# A nanobody against a Phenylobacterium DUF2188 protein

## The starting design and how it sits

The starting design is a 115-residue nanobody (VHH) modelled against a DUF2188 domain-containing protein from Phenylobacterium.

Target sequence: MSALIHFIVARSRHGWAVNVEADLLSEHADVREAREEAAMLAEATKRAGYASRFVDLSCEPPRDVEA

Starting nanobody: QVQLQESGGGLVQAGGSLRLSCAASGSIHDSDLITWYRQAPGKQREWVATMSNGDELYYASSVEGRFTLSRDNAKNTVYLQMNSLKPEDTAVYYCNLFEEGQSYWGQGTQVTVSS

A model of the two together, with the target as the first chain:
Amino acid sequence: MSALIHFIVARSRHGWAVNVEADLLSEHADVREAREEAAMLAEATKRAGYASRFVDLSCEPPRDVEA
Amino acid sequence: QVQLQESGGGLVQAGGSLRLSCAASGSIHDSDLITWYRQAPGKQREWVATMSNGDELYYASSVEGRFTLSRDNAKNTVYLQMNSLKPEDTAVYYCNLFEEGQSYWGQGTQVTVSS
């Protein structure tokens, strides 16, 4: 069973970041744009055959990306 | 380790067209996601378009109807056909390959659209 892949929206110093797991993909000034991207990527990943999930952390404090 | 090389950027007048290429050093599988992002001067990198499962295509609303993804498996290359270009499309365009939990980035190619 494949590992579940997470597409994450979280607050950052420059707005709202979109990550896949620990990797920063993009940042947006408008949280709605970040949510749209992350949800779309999670759906695209599911259609590619992975287990995938959109995780919205935009209401939580900014988090650092682990190395 | 996959390496990506973007090409095809340049200077074009508004209303014009360009085709960007993202060439991978190894095979691109149907389970891979190929995504284009772009970063305009002074702005953060933003999502443009994603290809998944070989033929599932997704576009940001700002480019839908104008940009088209395609691929050539024999060349391990994904293309971004950009039509009806606008000055706001000016940016460095980056290709991202997501494969088995790992994200790989190219170096970027500059697209400049003059009015």
């Amino acid at each position: 069973m494949s590992a579940l892949i997470h597409f994450i929206v979280a607050r950052s110093r420059h707005g709202w970041a979109v990550n896949v797991e620990a990797d920063l993909l993009s940042e947006h000034a408008d949280v709605r744009e970040a949510r749209e991207e992350a949800a779309m990527l999670a759906e695209a990943t599911k259609r590619a055959g992975y287990a995938s999930r959109f995780v919205d952390l935009s209401c939580e404090p900014p988090r650092d990306v682990e190395a | 380790q996959v390496q990506l090389q973007e090409s095809g950027g340049g200077l074009v007048q508004a209303g014009g067209s360009l085709r960007l290429s993202c060439a991978a050093s190894g095979s691109i599988h149907d389970s891979d996601l190929i995504t284009w992002y772009r970063q305009a001067p002074g702005k953060q990198r933003e999502w443009v378009a994603t290809m998944s499962n070989g033929d599932e295509l997704y576009y940001a609303s700002s480019v839908e109807g104008r940009f088209t993804l395609s691929r050539d498996n024999a060349k391990n290359t994904v293309y971004l056909q950009m039509n009806s270009l606008k000055p706001e499309d000016t940016a460095v365009y980056y290709c991202n390959l997501f494969e088995e939990g790992q994200s790989y980035w190219g170096q970027g190619t500059q697209v400049t659209v003059s009015s």

Nothing here is measured in a lab: every structure and every effect is a computed prediction. Numbering runs sequentially along each chain and follows no antibody scheme.

The nanobody's framework supplies much of the interface. Its Arg45 hydrogen-bonds to the backbone of a target strand at Leu24, Leu25 and Glu27, while its Tyr37 and Trp105 rest against the target's Leu25. Framework Trp47 and CDR2 lie along a target helix, from Glu37 to Ala48, and CDR1 reaches the target's Thr45 and Tyr50. In CDR3, Phe98 sits on the target's Ile5 and Val20, and Ser103 on its Asp23.

Each candidate makes one replacement in the working design, the best nanobody so far, and is compared with it.

## The target helix and the Tyr50 loop

Glu100Ala shortens a CDR3 glutamate that only grazes the target's Tyr50. It yields a binder predicted to grip the target about as firmly as the working design, so Glu100 stays. The alanine settles against Tyr50, and the acidic group appears to add little here.

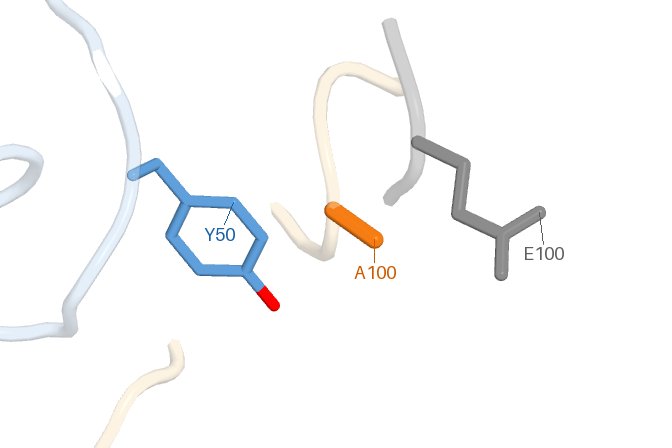
Glu100Ala beside the target's Tyr50, with the old side chain in gray, the new one in orange and the target residue in blue. Throughout, dashed lines are the polar contacts of just the one model drawn; the text goes by what most predictions agree on, which may be fewer bonds.

Ser52Tyr replaces a CDR2 serine that rests on the target's Ala44 and hydrogen-bonds to its backbone. Next to the working design, this candidate is predicted to bind worse, and it is dropped. It has no reliable pose, so its contacts are unknown. A ring may be too bulky for a position so near the helix backbone.

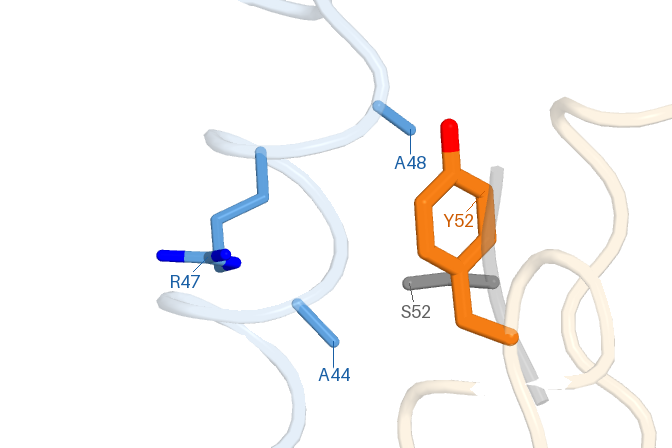
Ser52Tyr with the target's Ala44, Arg47 and Ala48.

Ser52Trp puts a still larger ring in place of the same serine, facing the target's Ala44. Predicted affinity is compromised, and Ser52 remains. Again the complex cannot be placed with confidence, which fits the idea that there is little room here.

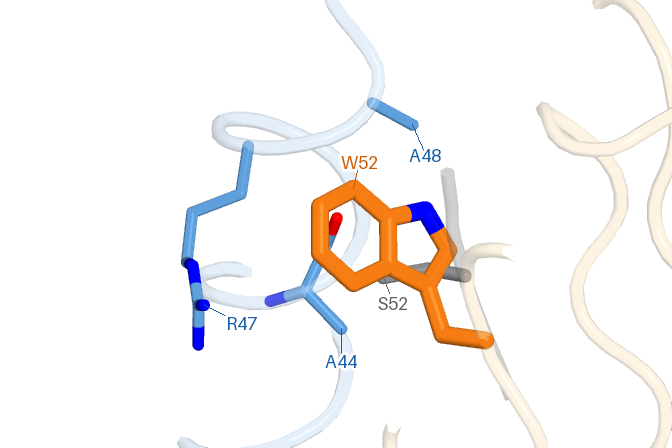
Ser52Trp with the target's Ala44, Arg47 and Ala48.

Glu56Thr removes the CDR2 glutamate that forms a salt bridge with the target's Arg47. The modelled interaction keeps roughly the strength of the working design, which retains Glu56. Threonine still lies against Arg47, so either the charge pair is worth little or the new packing makes up for it.

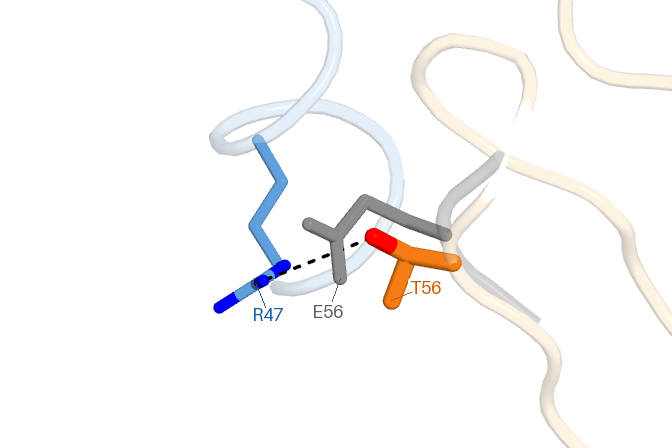
Glu56Thr beside the target's Arg47.

Asp30Phe swaps a CDR1 aspartate, in marginal contact with the target's Ala48, for an aromatic residue. Predicted binding moves in no clear direction, and Asp30 stays. The phenylalanine finds no lasting partner. Nearby, the binder's Asp32 gains a hydrogen bond to the target's Tyr50, while its Ser31 stops packing on that ring and its Ser52 loses the bond to the helix backbone. These shifts may cancel out.

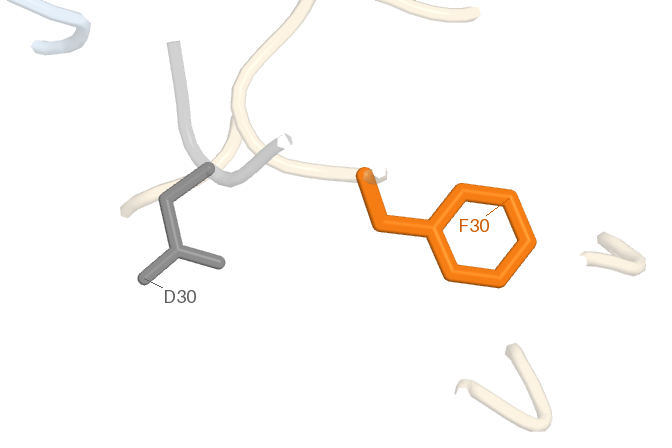
Asp30Phe, with the old binder laid onto the new pose and no target residue near enough to draw.

## The CDRs across the strands and helix

Ser103Pro changes the CDR3 serine that leans on the target's Asp23. It yields a binder expected to grip the target more firmly, and this becomes the working design. Proline touches the target's Val20 and Leu25 as well as Asp23. The binder's Phe98 trades the target's Ile5 for Leu25 and Leu41, and its Ser52 loses the backbone hydrogen bond. The nonpolar ring probably suits this largely hydrophobic patch of strand, and it may also steady the loop.

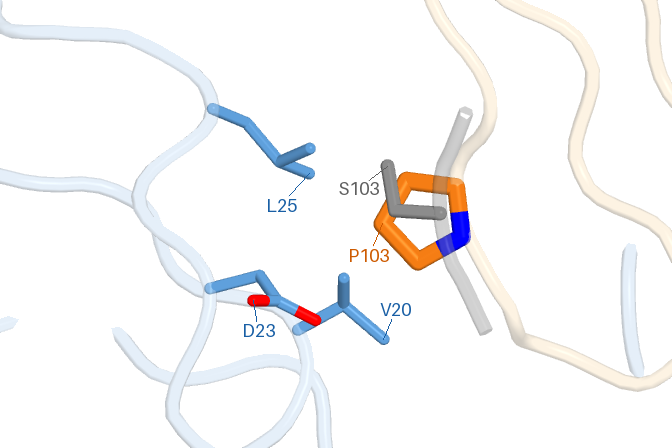
Ser103Pro with the target's Val20, Asp23 and Leu25.

Leu33Glu puts a charge in place of a CDR1 leucine that now rests on the target's Ala44. Next to the working design, the candidate is predicted to bind far worse, and Leu33 is kept. No dependable pose emerges. A likely cost is stripping water from a carboxylate in mostly nonpolar surroundings, near the target's Phe7 and Leu41.

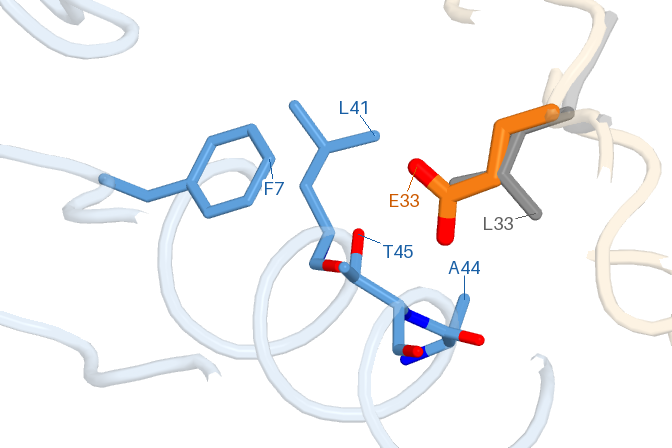
Leu33Glu laid onto the earlier design's pose, with the target's Phe7, Leu41, Ala44 and Thr45.

Gly101Pro replaces a CDR3 glycine that brushes the target's Ile5 and Val20. Predicted affinity is severely compromised, and the candidate is set aside. Its pose is too uncertain to give contacts. Proline allows far fewer backbone shapes than glycine, and the loop, with its present sequence, may be unable to absorb that restriction.

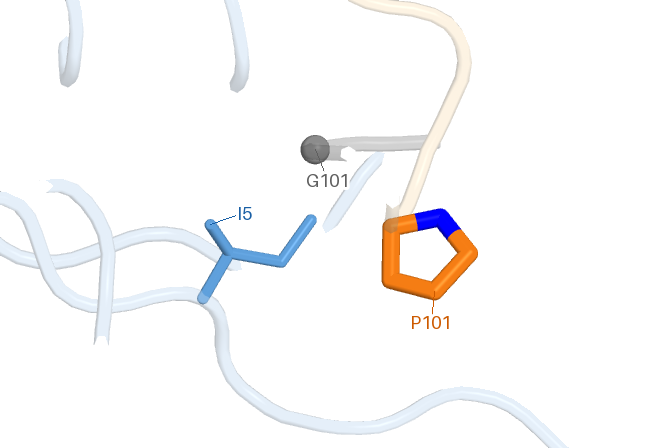
Gly101Pro laid onto the earlier design's pose, beside the target's Ile5.

Glu100Gly removes a CDR3 side chain that, in the working design, lies against the target's Tyr50. The modelled interaction gains strength, and Gly100 is carried forward alongside Pro103. Glycine only skims the target's Ile5 and Tyr50, and the binder's Ser31 loses a hydrogen bond to Tyr50, so the contacts do not explain the gain. Extra backbone freedom may let CDR3 sit with less strain.

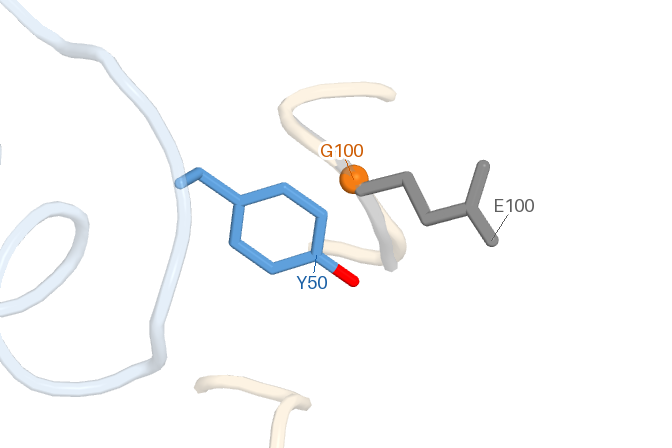
Glu100Gly beside the target's Tyr50.

Ser52Leu gives CDR2 a branched, nonpolar side chain where serine is once more hydrogen-bonded to the backbone of the target's Ala44. Predicted binding moves downward, and serine stays. Leucine lies against the target's Ala44 and Arg47, but its side chain cannot form a hydrogen bond. As with the aromatic replacements, bulk seems a poor trade for a small polar group.

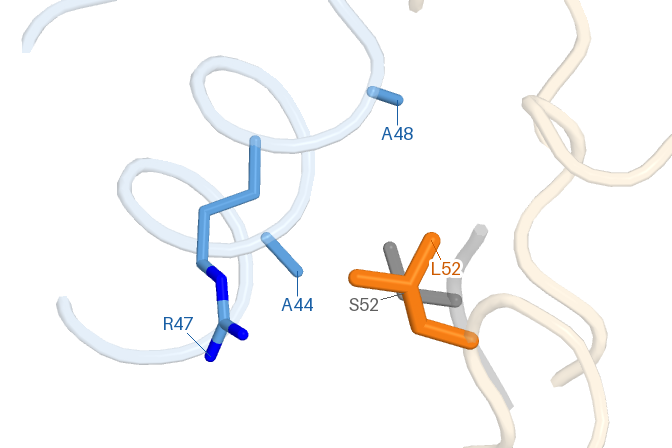
Ser52Leu with the target's Ala44, Arg47 and Ala48.

Gly101Pro comes up again, now next to Gly100, with the old glycine still just brushing the target's Ile5 and Val20. It yields a binder predicted to grip the target more firmly, and Pro101 joins the working design. The proline sits on Ile5, and the backbone of Gly100 hydrogen-bonds to the target's Tyr50. The binder's Phe98 returns to Ile5, leaving the target's Leu25 and Leu41. Only position 100 separates this candidate from the earlier Gly101Pro, so the neighbouring glycine probably supplies the flexibility that lets proline fit.

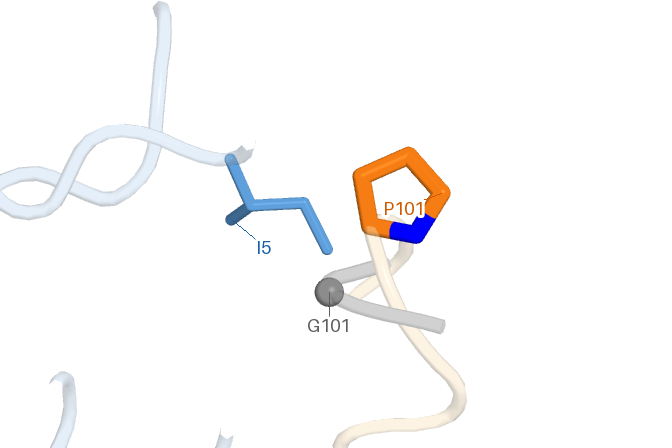
Gly101Pro beside the target's Ile5.

Ser52Leu is repeated with Pro101 in place, where the serine makes only faint contact with the target's Ala44. Next to the working design, this candidate binds far worse in the prediction and is discarded. Leucine reaches the target's Ala44 and Ala48, and the binder's Ser31 also meets Ala48, but framework Trp47 loses its contact with the target's Glu36. The serine has no hydrogen bond to the target to lose here, which points to size: leucine may shift the nanobody on the helix.

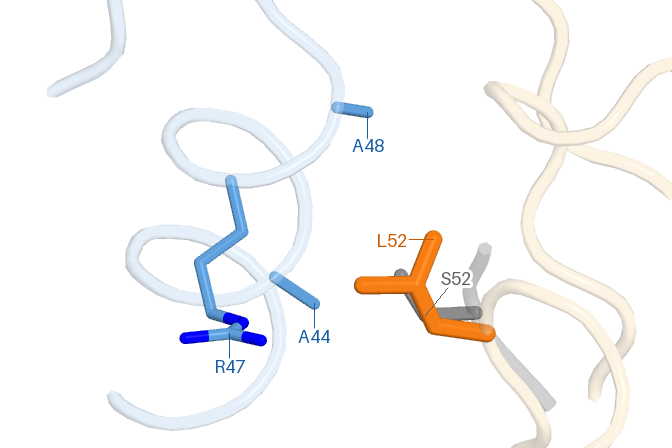
Ser52Leu shown with the target's Ala44, Arg47 and Ala48.

## The rim at the target's Tyr50

Glu99Arg reverses the charge of a CDR3 residue that scarcely reaches the target's Tyr50. Predicted affinity is improved, and Arg99 enters the working design. Arginine touches Tyr50 just as lightly, so direct contacts offer no explanation. Longer-range attraction to the target's acidic residues is one possibility, and an effect on loop shape is another.

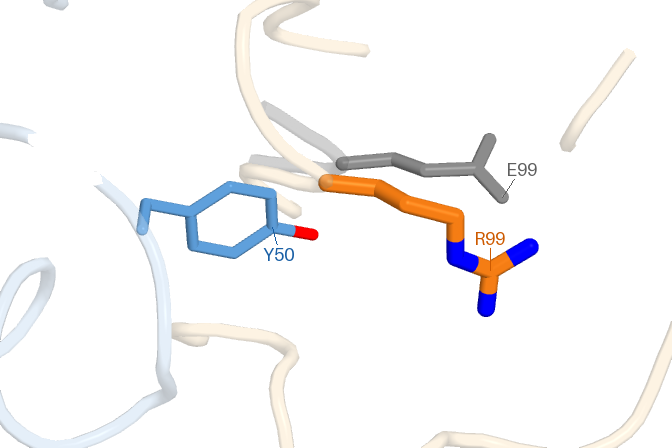
Glu99Arg beside the target's Tyr50.

Ser31Asn lengthens a CDR1 residue that now sits at the edge of contact with the target's Ala48 and Tyr50. The computed interaction keeps about the strength of the working design, so Ser31 remains. Asparagine rests on both residues and hydrogen-bonds to Tyr50. At the rim, such a bond may merely replace one with water.

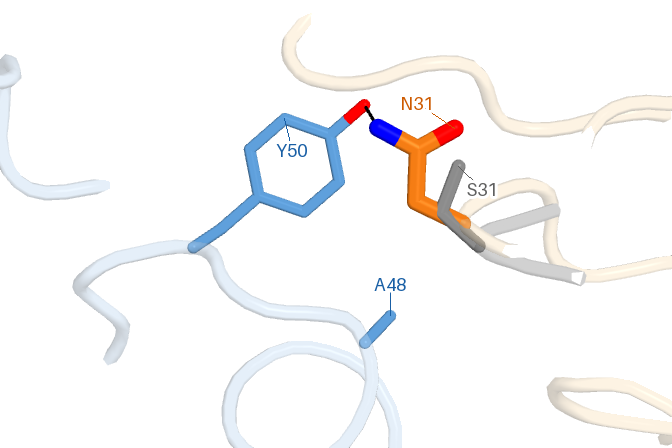
Ser31Asn with the target's Ala48 and Tyr50.

## The target's Val20 patch and Met40

Pro103Ala removes the CDR3 ring that covers the target's Val20 and Asp23. The direction of predicted binding is downward, and Pro103 is retained. Alanine holds no consistent contact with the target, and the binder's Pro101 comes away from the target's Ile5. This suggests that Pro103 both fills its own site and positions the rest of the loop.

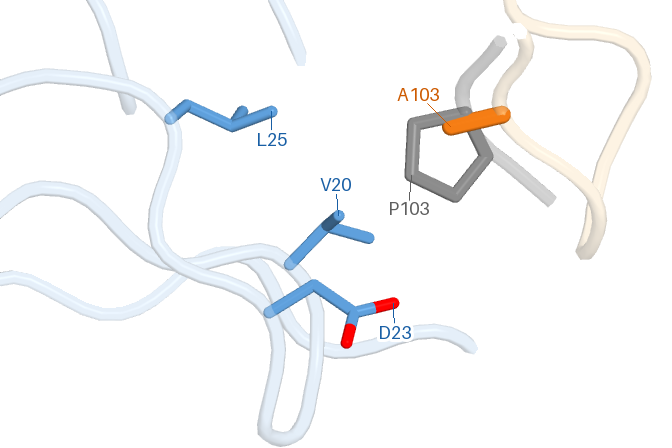
Pro103Ala with the target's Val20, Asp23 and Leu25.

Thr50Ser takes a methyl group from a CDR2 threonine that now lies against the target's Met40. It yields a binder expected to grip the target less firmly than the working design, so Thr50 stays. Serine still meets Met40, leaving no lost partner to account for the drop. The methyl may give a snugger fit against the methionine.

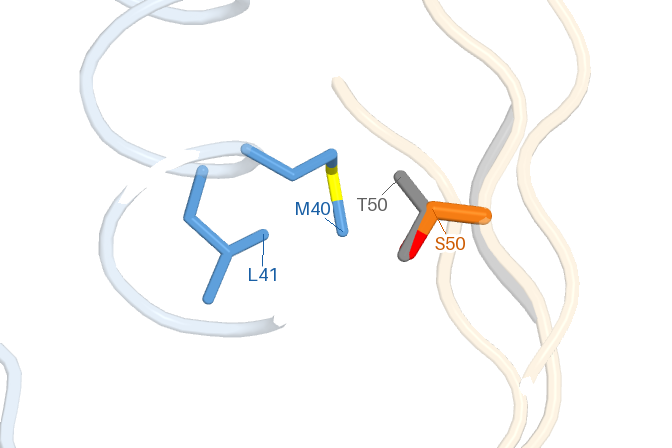
Thr50Ser with the target's Met40 and Leu41.

Pro103His puts a larger, polar ring where proline contacts the target's Val20 and Asp23. Next to the working design, the candidate is predicted to bind far worse, and it is not kept. Histidine lies against Asp23 and hydrogen-bonds to it, but leaves Val20. The new bond apparently cannot make up for proline's nonpolar contact and backbone constraint.

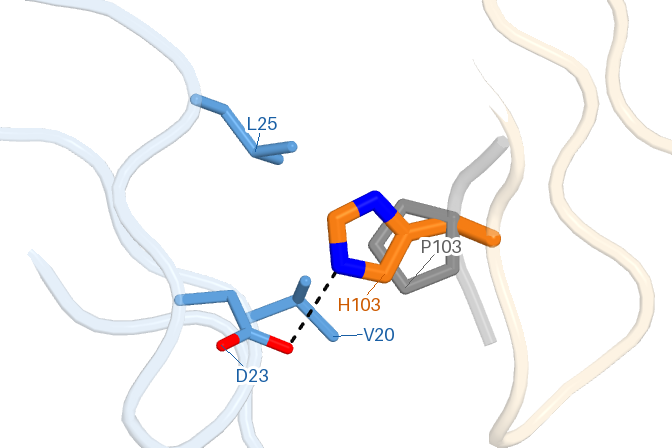
Pro103His with the target's Val20, Asp23 and Leu25.

## The whole interface

The best design overall is Glu99Arg/Glu100Gly/Gly101Pro/Ser103Pro, with all its replacements in CDR3. It is predicted to bind far better than the starting design, and its interface is modelled with confidence.

Final nanobody: QVQLQESGGGLVQAGGSLRLSCAASGSIHDSDLITWYRQAPGKQREWVATMSNGDELYYASSVEGRFTLSRDNAKNTVYLQMNSLKPEDTAVYYCNLFRGPQPYWGQGTQVTVSS

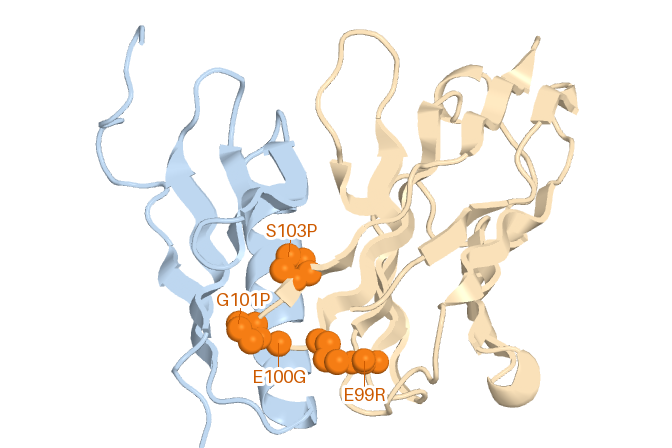
The final complex, with the target in pale blue, the binder in pale orange and the side chains that differ from the start as orange spheres.

The predictions favor a binder that covers both the target's strands and its helix. On the strands, the binder's Arg45 bonds to the backbone, Tyr37 and Trp105 cover Leu25, and Phe98 sits on Ile5, Phe7 and Val20. On the helix, the binder's Trp47 and Tyr58 meet Met40. None of these binder residues is varied, so their importance is inferred from contacts alone.

In CDR3, the predictions favor proline at 103, against the target's Val20 and Asp23, and proline at 101, against its Ile5. Pro101 helps with glycine at 100 but is strongly disfavored with glutamate there. Arginine is preferred to glutamate at 99, despite making little contact. Facing the helix, the binder does best with nonpolar leucine at 33, threonine rather than serine at 50, and a small serine at 52. The replacements tried at binder positions 30, 31 and 56 make little difference.

The changes to avoid in the binder, by these predictions, are bulk at 52, a negative charge at 33 and the loss of proline at 103, even where the new side chain offers an extra contact or hydrogen bond.